User: An arginine juts from one helix of my target, beside a stretch of mostly hydrophobic surface. The protein is CtsR, a transcriptional regulator from Bacillota, and I have a 94-residue minibinder for it.

Target: MWSLADEMENWIKELLGAAEEGVVELRRSELASRFSCVPSQVTYVLTTRFVPERGYRVESHRGAGGYIRIVKLPRTDCRARLASRVGNRLSEREALSLVADLCRAGLIDEAAGRYLALVLRDEALGLPAALAAEVRARMLFTLLANV

Starting binder: MKKKKKKKRDFYLEILFFQLKRGAIFPILIRRGNKEAEKIFKKELKKVNKQFKKMKKKAKKIGDKELDEFLENFIKEMKKEMKYAKKQIKKKLQ

Modelled complex:
Amino acid sequence: MWSLADEMENWIKELLGAAEEGVVELRRSELASRFSCVPSQVTYVLTTRFVPERGYRVESHRGAGGYIRIVKLPRTDCRARLASRVGNRLSEREALSLVADLCRAGLIDEAAGRYLALVLRDEALGLPAALAAEVRARMLFTLLANV
Amino acid sequence: MKKKKKKKRDFYLEILFFQLKRGAIFPILIRRGNKEAEKIFKKELKKVNKQFKKMKKKAKKIGDKELDEFLENFIKEMKKEMKYAKKQIKKKLQ
Repeated sequence: MWSLADEMENWIKELLGAAEEGVVELRRSELASRFSCVPSQVTYVLTTRFVPERGYRVESHRGAGGYIRIVKLPRTDCRARLASRVGNRLSEREALSLVADLCRAGLIDEAAGRYLALVLRDEALGLPAALAAEVRARMLFTLLANV
Repeated sequence: MKKKKKKKRDFYLEILFFQLKRGAIFPILIRRGNKEAEKIFKKELKKVNKQFKKMKKKAKKIGDKELDEFLENFIKEMKKEMKYAKKQIKKKLQ
């Protein structure tokens, strides 16, 4: 079952995919009109679905005419942002959150993400807690250096 | 045909993350280089050798020559890394 937000997200992604520079310029009113919704619903989609954690940036331009610019971020920016969250130790919860964000950013596919989530769990590692946290951090750091 | 291709991809993913896990564990154990690290390393060696047997069985069931060759090379290289890690941990215990 697809929500209005899902439909709007998919349409914007199609526009970004067709754009040579990965940049789309739109007005909130154009989106609201196209999807027969109120401007606050457009703002909701932009602020929840097109965030840096997912590989996007939304820029609002105030000048005459006013518009929004949606930018698909380079993989290196997404990688660097996620890498900054990896310290010397990661709890199971932190590691799984990072895996989810890796998937959302398109750095790994869903199948790889599910398998990675399984191998990062305490029961799969089978190591003392402090060592497991260190191993998870090194695993994700190494993965991020190679995506 | 679709099933075989998916099984092959899933198996490559299993090998990749097995390597990722061991590539994290071995350097950390070498750095610690104490009696506890040696105990954990010995347990990990047993797990790894058991997993090699399981991987060989899975590869045979898939029946792909390219996959078999990849797995053989992977096991060979992993055994070299295990030998190296064992040597380095022993050095630090002396």

How do they meet?

Advisor: The structures and binding effects here are all model predictions, not experimental findings. The binder's first helix runs across the target's helices, placing Phe17 against target Ala112, Tyr115, Leu116 and Val119, and Ala24, Pro27 and Ile28 against that arginine, Arg138. From the second helix, Ile40 touches target Pro128 and Leu131. Every residue numbered above 100 is the target's. Each mutant is compared with the template, the best design so far.

User: Should I expect p.Pro27Glu to leave binding intact, or change it?

Advisor: Change it, for the better, by prediction. Pro27 only rests against target Arg138, whereas glutamate also forms a salt bridge with it, and binder Ile28 loses its contact with that arginine. The charge pairing may help, though that does not make it essential. This mutant becomes the template.

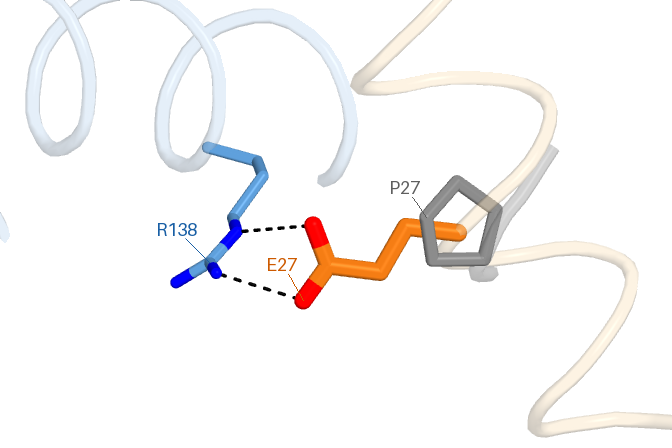
The p.Pro27Glu substitution beside target Arg138, with the old side chain gray, the new one orange and target residues blue. Here and below, any dashes link polar atoms that lie close in one sampled model; the text counts only contacts that most of the models share.

User: If we introduced p.Ala24Leu and p.Ile25Met, should we expect the binder to improve?

Advisor: No, expect a steep decline. In the template, Ala24 sits against target Arg138, and Ile25 against Leu127 and Val135. The mutant has no reliably modelled placement, so its contacts are unknown. Leucine may crowd the space alanine occupies, but this pair cannot separate the two effects. Neither is kept.

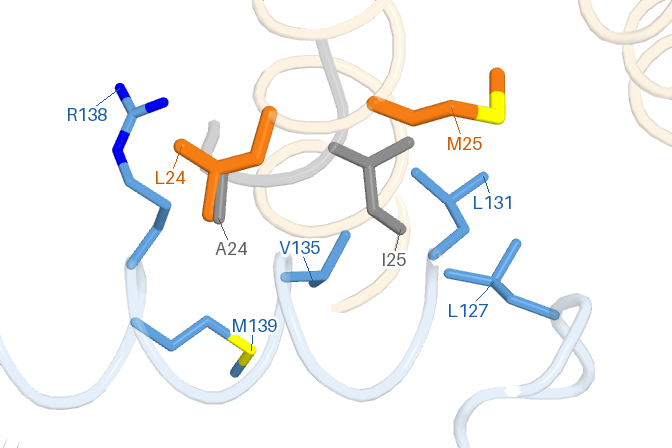
The p.Ala24Leu and p.Ile25Met substitutions with target Leu127, Leu131, Val135, Arg138 and Met139.

User: Do p.Asp10Glu and p.Lys47Arg weaken the interaction?

Advisor: No, the predicted interaction is essentially unaffected. Both preserve charge, and both remain peripheral. Glu10 grazes target Tyr115 as aspartate does, while Arg47 brushes Ala124 as well as the Leu125 and Gly126 that lysine skims. The template stays.

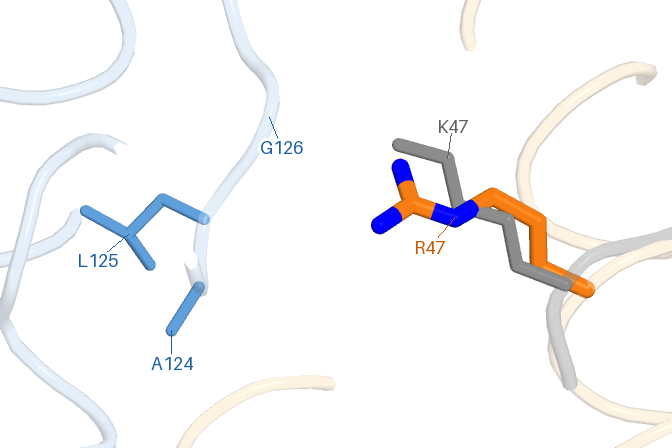
The p.Lys47Arg substitution with target Ala124, Leu125 and Gly126.

User: Do p.Arg9Phe and p.Asp10Ser make the binder stickier?

Advisor: No, less sticky in the model. Arg9 has no consistent partner, and phenylalanine there only skims target Asp109, a poor match for an aromatic ring. Serine gives up Asp10's faint touch on Tyr115. These small shifts do not show which substitution is responsible, and both are dropped.

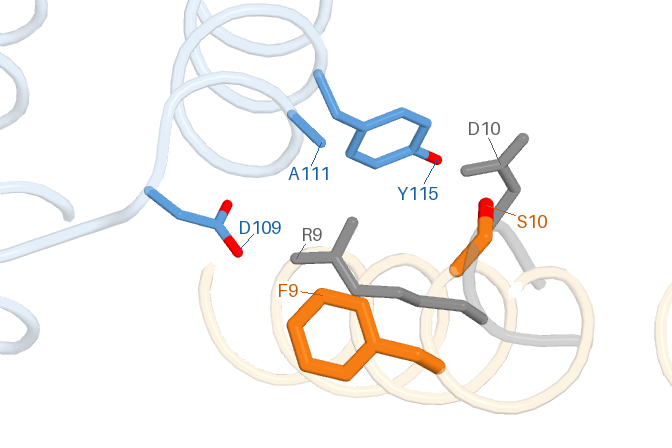
The p.Arg9Phe and p.Asp10Ser substitutions with target Asp109, Ala111 and Tyr115.

User: Can I order p.Arg9Leu without worrying about losing binding?

Advisor: No, predicted binding drops sharply, and the model cannot settle on a bound arrangement. Since Arg9 has no lasting hold on the target, the contacts do not explain this. Arginine stays.

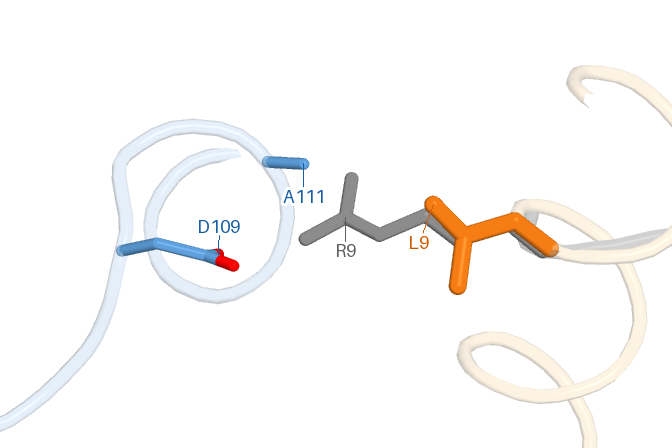
The p.Arg9Leu substitution with target Asp109 and Ala111.

User: Should I expect p.Phe17Glu to preserve binding, or change it?

Advisor: Change it, much for the worse, with no trustworthy complex predicted. Phe17 lies in the patch formed by target Ala112, Tyr115, Leu116 and Val119. Glutamate would remove the ring and put a charge where shedding water is costly, which probably explains the loss. The template is unchanged.

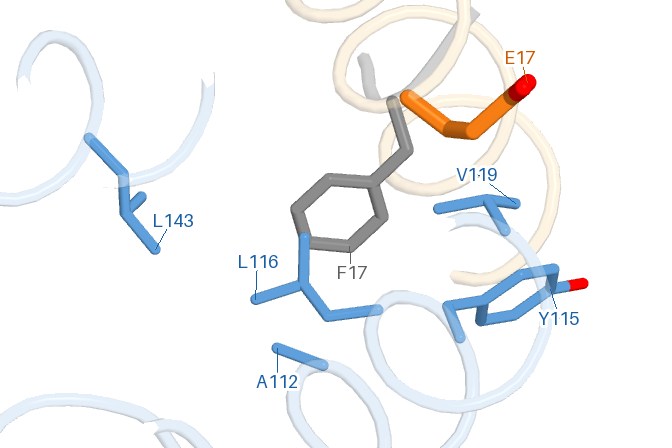
The p.Phe17Glu substitution with target Ala112, Tyr115, Leu116, Val119 and Leu143.

User: If we introduced p.Phe17Lys instead, should we expect improvement?

Advisor: No, expect a large decline, again without a dependable structure. Lysine has a long hydrocarbon stem but still ends in a charge. With both signs faring badly, the patch around target Leu116 seems to favor a nonpolar occupant. Phe17 stays.

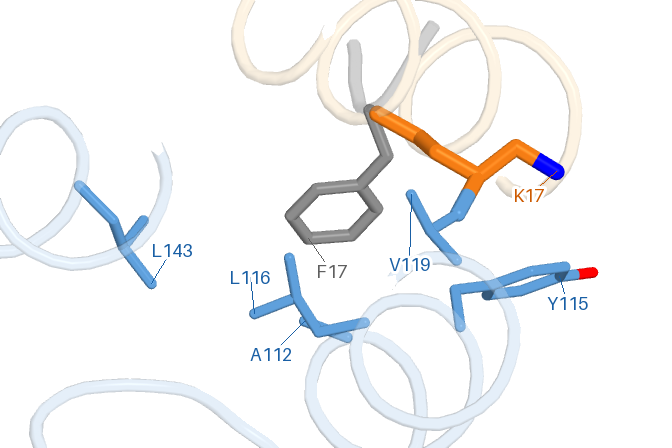
The p.Phe17Lys substitution with target Ala112, Tyr115, Leu116, Val119 and Leu143.

User: Does p.Ala24Ile weaken the interaction?

Advisor: Yes, it is predicted to weaken it greatly, leaving the binder's position uncertain. Alanine's lone methyl lies against target Arg138, and a branched side chain may not fit there. That would also suit the earlier leucine result. Ala24 is retained.

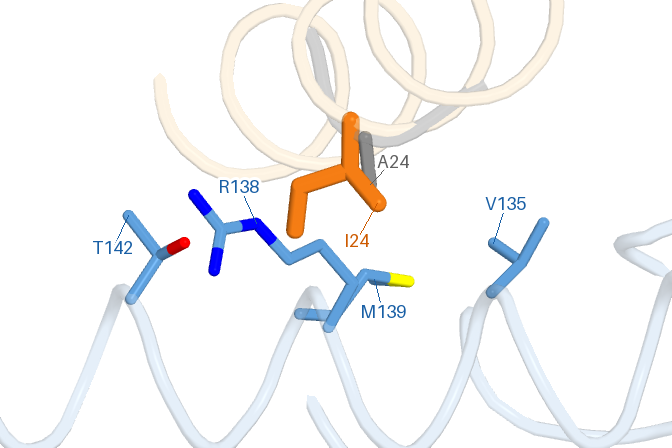
The p.Ala24Ile substitution, laid onto the template's pose, with target Val135, Arg138, Met139 and Thr142.

User: Does p.Glu27Met make the binder stickier?

Advisor: No, far less sticky by prediction, and no convincing complex emerges. Methionine cannot make Glu27's salt bridge with target Arg138. Yet the starting proline lacks that bridge too and still docks, so the missing charge is an incomplete explanation. Glu27 remains.

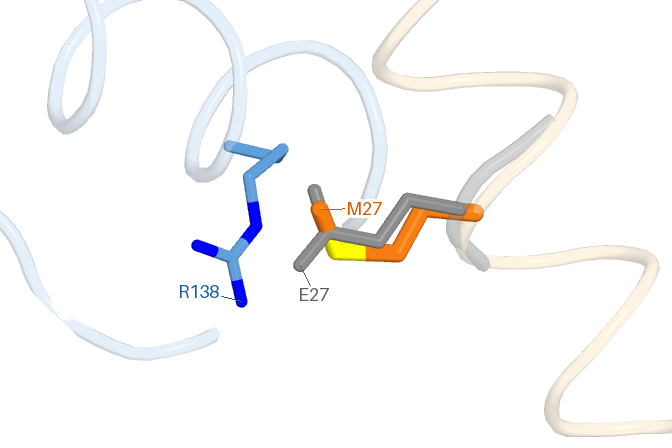
The p.Glu27Met substitution with target Arg138.

User: Can I order p.Arg9Lys with p.Ile40Ala without risking binding?

Advisor: No, computed binding falls steeply, and the docking becomes unreliable. Ile40 leans on target Leu131, which alanine may be too short to reach. But position 9 has already proved sensitive despite lacking a steady contact, so either substitution could be responsible. Both are discarded.

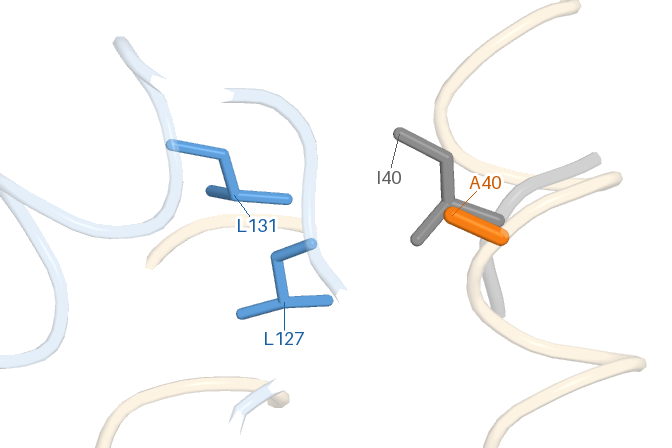
The p.Ile40Ala substitution with target Leu127 and Leu131.

User: Should I expect p.Asp10Val to leave binding as it is, or change it?

Advisor: Change it, for the better, according to the model. Aspartate only grazes target Tyr115, and valine makes no consistent contact in this mutant, so the contacts offer no explanation. Val10 joins the template.

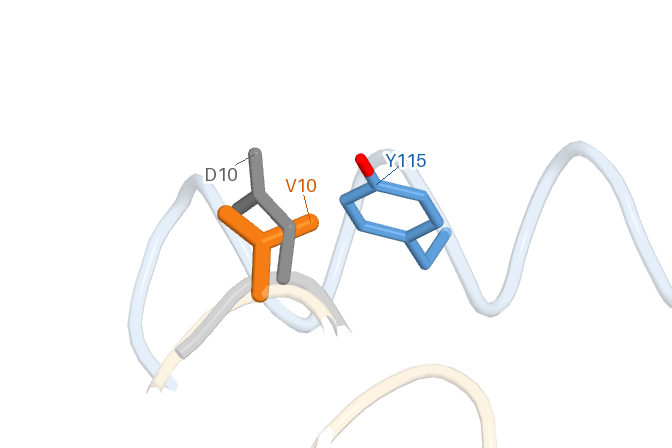
The p.Asp10Val substitution with target Tyr115.

User: If we introduced p.Lys21Gln, should we expect the binder to improve?

Advisor: Yes, improvement is expected. Lys21 lies against target Leu125 and Met139 and hydrogen-bonds to the backbone of Ala124. Glutamine keeps that packing but bonds to the backbone of Val119, and binder Phe17 regains its contact with Val119. A neutral amide plausibly suits these greasy surroundings better than a charge, while still satisfying the backbone. Gln21 is carried forward.

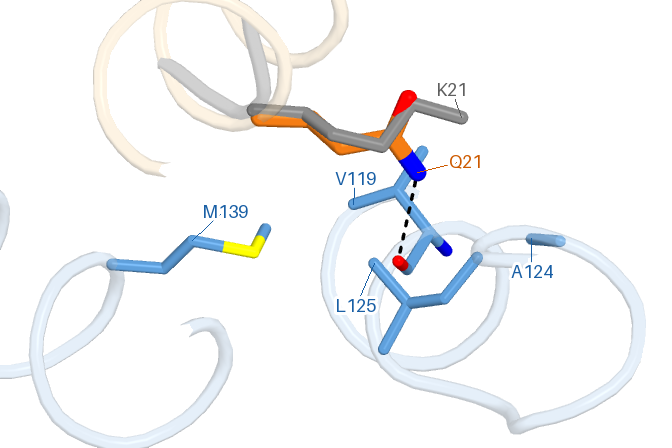
The p.Lys21Gln substitution with target Val119, Ala124, Leu125 and Met139.

User: Do p.Leu16Lys and p.Glu44Gln weaken the interaction?

Advisor: No, the modelled interaction tightens. Position 16 has no regular target contact before or after. Glu44 only skims target Leu125 and Leu127, whereas Gln44 hydrogen-bonds to the backbone of Leu125 and Gly126 and rests on Leu127. Binder Gln21 also adds packing on Val119 and a backbone bond to Ala124.

Unlike a carboxylate, an amide can donate hydrogen bonds to backbone carbonyls. That is a plausible source of the gain, but neither substitution is tested alone. Both enter the template.

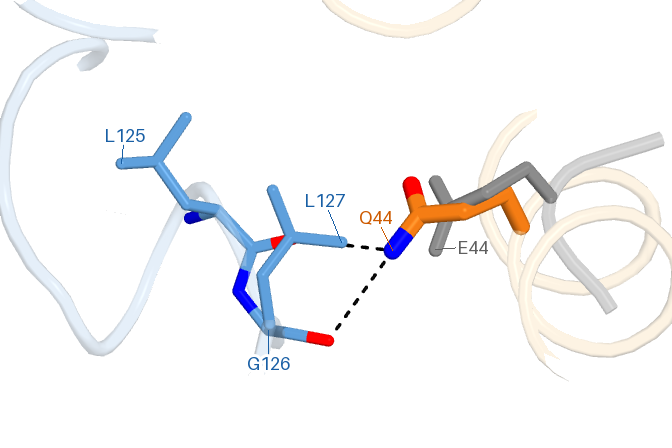
The p.Glu44Gln substitution with target Leu125, Gly126 and Leu127.

User: Does p.Ile28Pro make the binder stickier?

Advisor: No, less sticky in the prediction. Ile28 covers target Glu134 and Val135, while proline leaves both and touches Arg138 instead. Proline also lacks the backbone hydrogen that helices rely on, so lost packing and local distortion may both contribute. Ile28 stays.

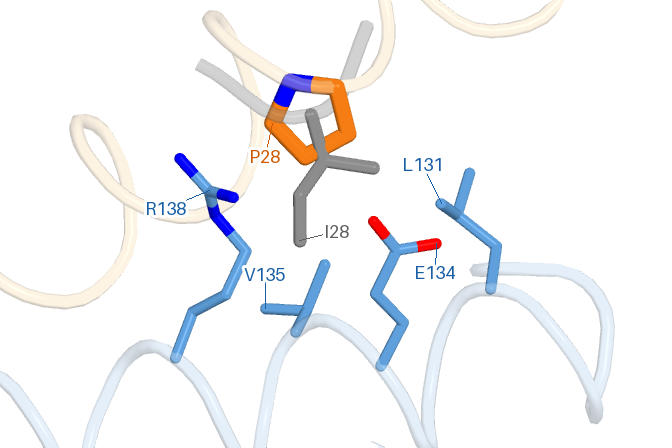
The p.Ile28Pro substitution with target Leu131, Glu134, Val135 and Arg138.

User: Can I order p.Val10Glu with p.Lys47Arg without worrying about binding?

Advisor: Yes, binding is predicted to improve. In the current template, Val10 rests on target Tyr115. Glutamate keeps that contact, hydrogen-bonds to the tyrosine and forms a salt bridge with Arg114. Where Lys47 only brushes the stretch from Glu123 to Gly126, arginine hydrogen-bonds to the backbone of Glu123 and Ala124. Binder Leu13 also gains contact with Tyr115.

The same two residues make no predicted difference in the earlier template, so the intervening substitutions may position them better. Their separate contributions are unknown, and both are kept.

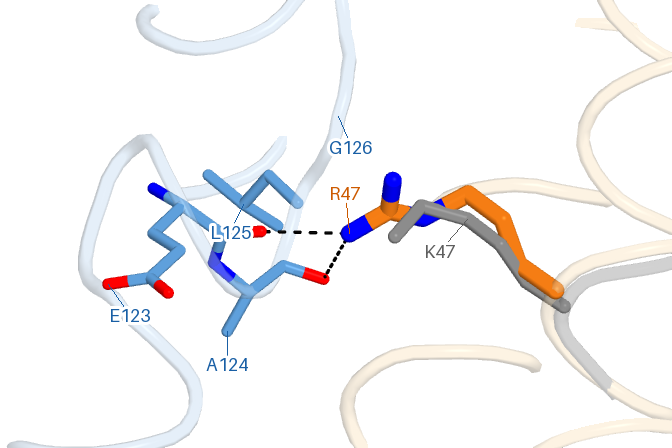
The p.Lys47Arg substitution with target Glu123, Ala124, Leu125 and Gly126.

User: Should I expect p.Ile28Thr to leave binding intact, or change it?

Advisor: Leave it intact, the model suggests. Threonine, branched like isoleucine, keeps the packing on target Glu134 and Val135 and adds a hydrogen bond to Arg138. Elsewhere, binder Ala24 gains Met139 and Arg32 gains Leu131, while Ile40 loses Leu131. The exchanges seem to cancel, and the template keeps isoleucine.

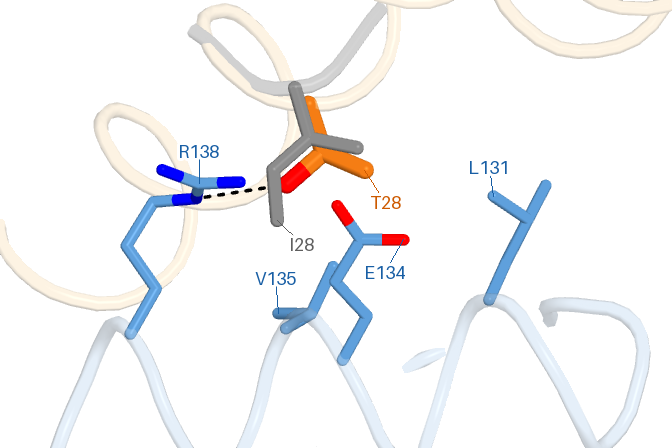
The p.Ile28Thr substitution with target Leu131, Glu134, Val135 and Arg138.

User: If we introduced p.Arg22Val and p.Ile25Met, should we expect improvement?

Advisor: No, expect no meaningful change. Valine loses Arg22's glancing contact with target Ala124 and Leu125, and methionine covers Leu127 and Val135 as isoleucine does. Binder Ala24 picks up Met139, while Arg47 loses its bond to Glu123. Methionine's acceptability here points toward Leu24 as the trouble in the earlier pair, although the template differs. Neither substitution is adopted.

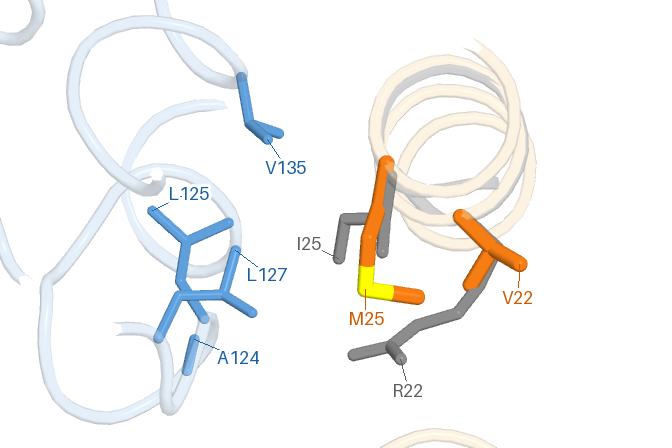
The p.Arg22Val and p.Ile25Met substitutions with target Ala124, Leu125, Leu127 and Val135.

User: Does p.Glu27Val weaken the interaction?

Advisor: No, the computed interaction is essentially unaffected. Valine trades the salt bridge for packing against target Arg138. The bridge is therefore dispensable in this template, and methionine's poor showing in an earlier one remains unexplained. Glu27 stays.

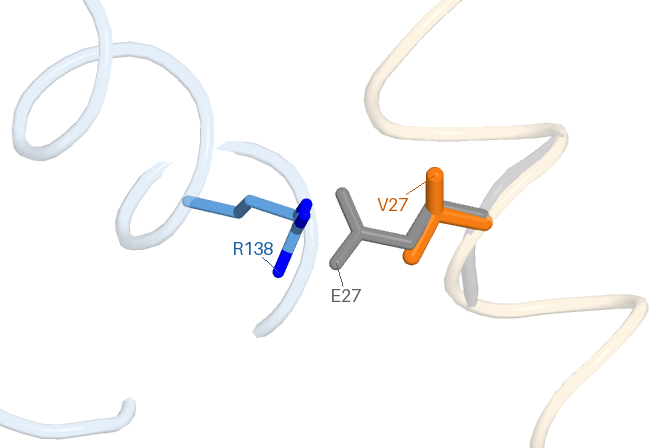
The p.Glu27Val substitution with target Arg138.

User: Which design comes out best overall?

Advisor: The one carrying p.Asp10Glu, p.Leu16Lys, p.Lys21Gln, p.Pro27Glu, p.Glu44Gln and p.Lys47Arg. It is predicted to bind far better than the starting design, with a confidently modelled interface.

Final binder: MKKKKKKKREFYLEIKFFQLQRGAIFEILIRRGNKEAEKIFKKQLKRVNKQFKKMKKKAKKIGDKELDEFLENFIKEMKKEMKYAKKQIKKKLQ

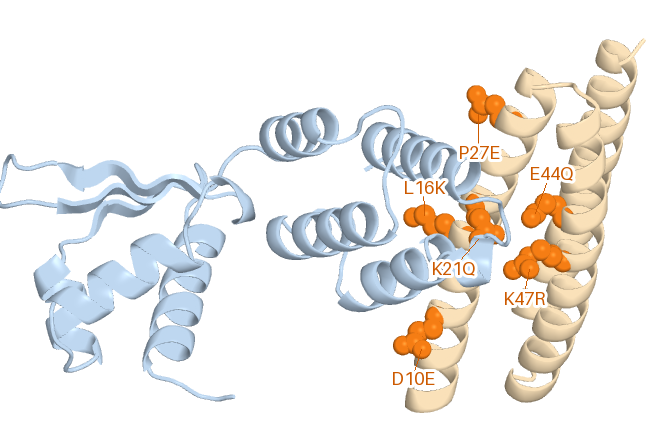
The whole final complex, with the target pale blue, the binder pale orange and side chains that differ from the start shown as orange spheres.

User: What does this target want from a binder?

Advisor: The predictions favor a nonpolar center along the first helix. Phe17 fills the patch around target Tyr115 and Leu116, flanked by Leu13 and Leu20, neither of which is varied. Position 24 appears to need a small side chain against Arg138. Isoleucine or methionine at 25 covers Leu127 and Val135, and isoleucine or threonine at 28 covers Glu134 and Val135.

Around that center, they favor hydrogen-bond donors for the target's backbone: neutral Gln21 toward Val119 and Ala124, Gln44 toward Leu125 and Gly126, and Arg47 toward Glu123 and Ala124. At the edges, Glu10 pairs with Arg114, and glutamate or valine at 27 suits Arg138. The support for Glu10, Gln44 and Arg47 comes only from paired substitutions.

They disfavor charge at 17, bulk at 24, methionine at 27 and proline at 28. Arg9 and Ile40 are best left in place, since every mutant altering either is predicted to bind worse, even though the cause is unresolved.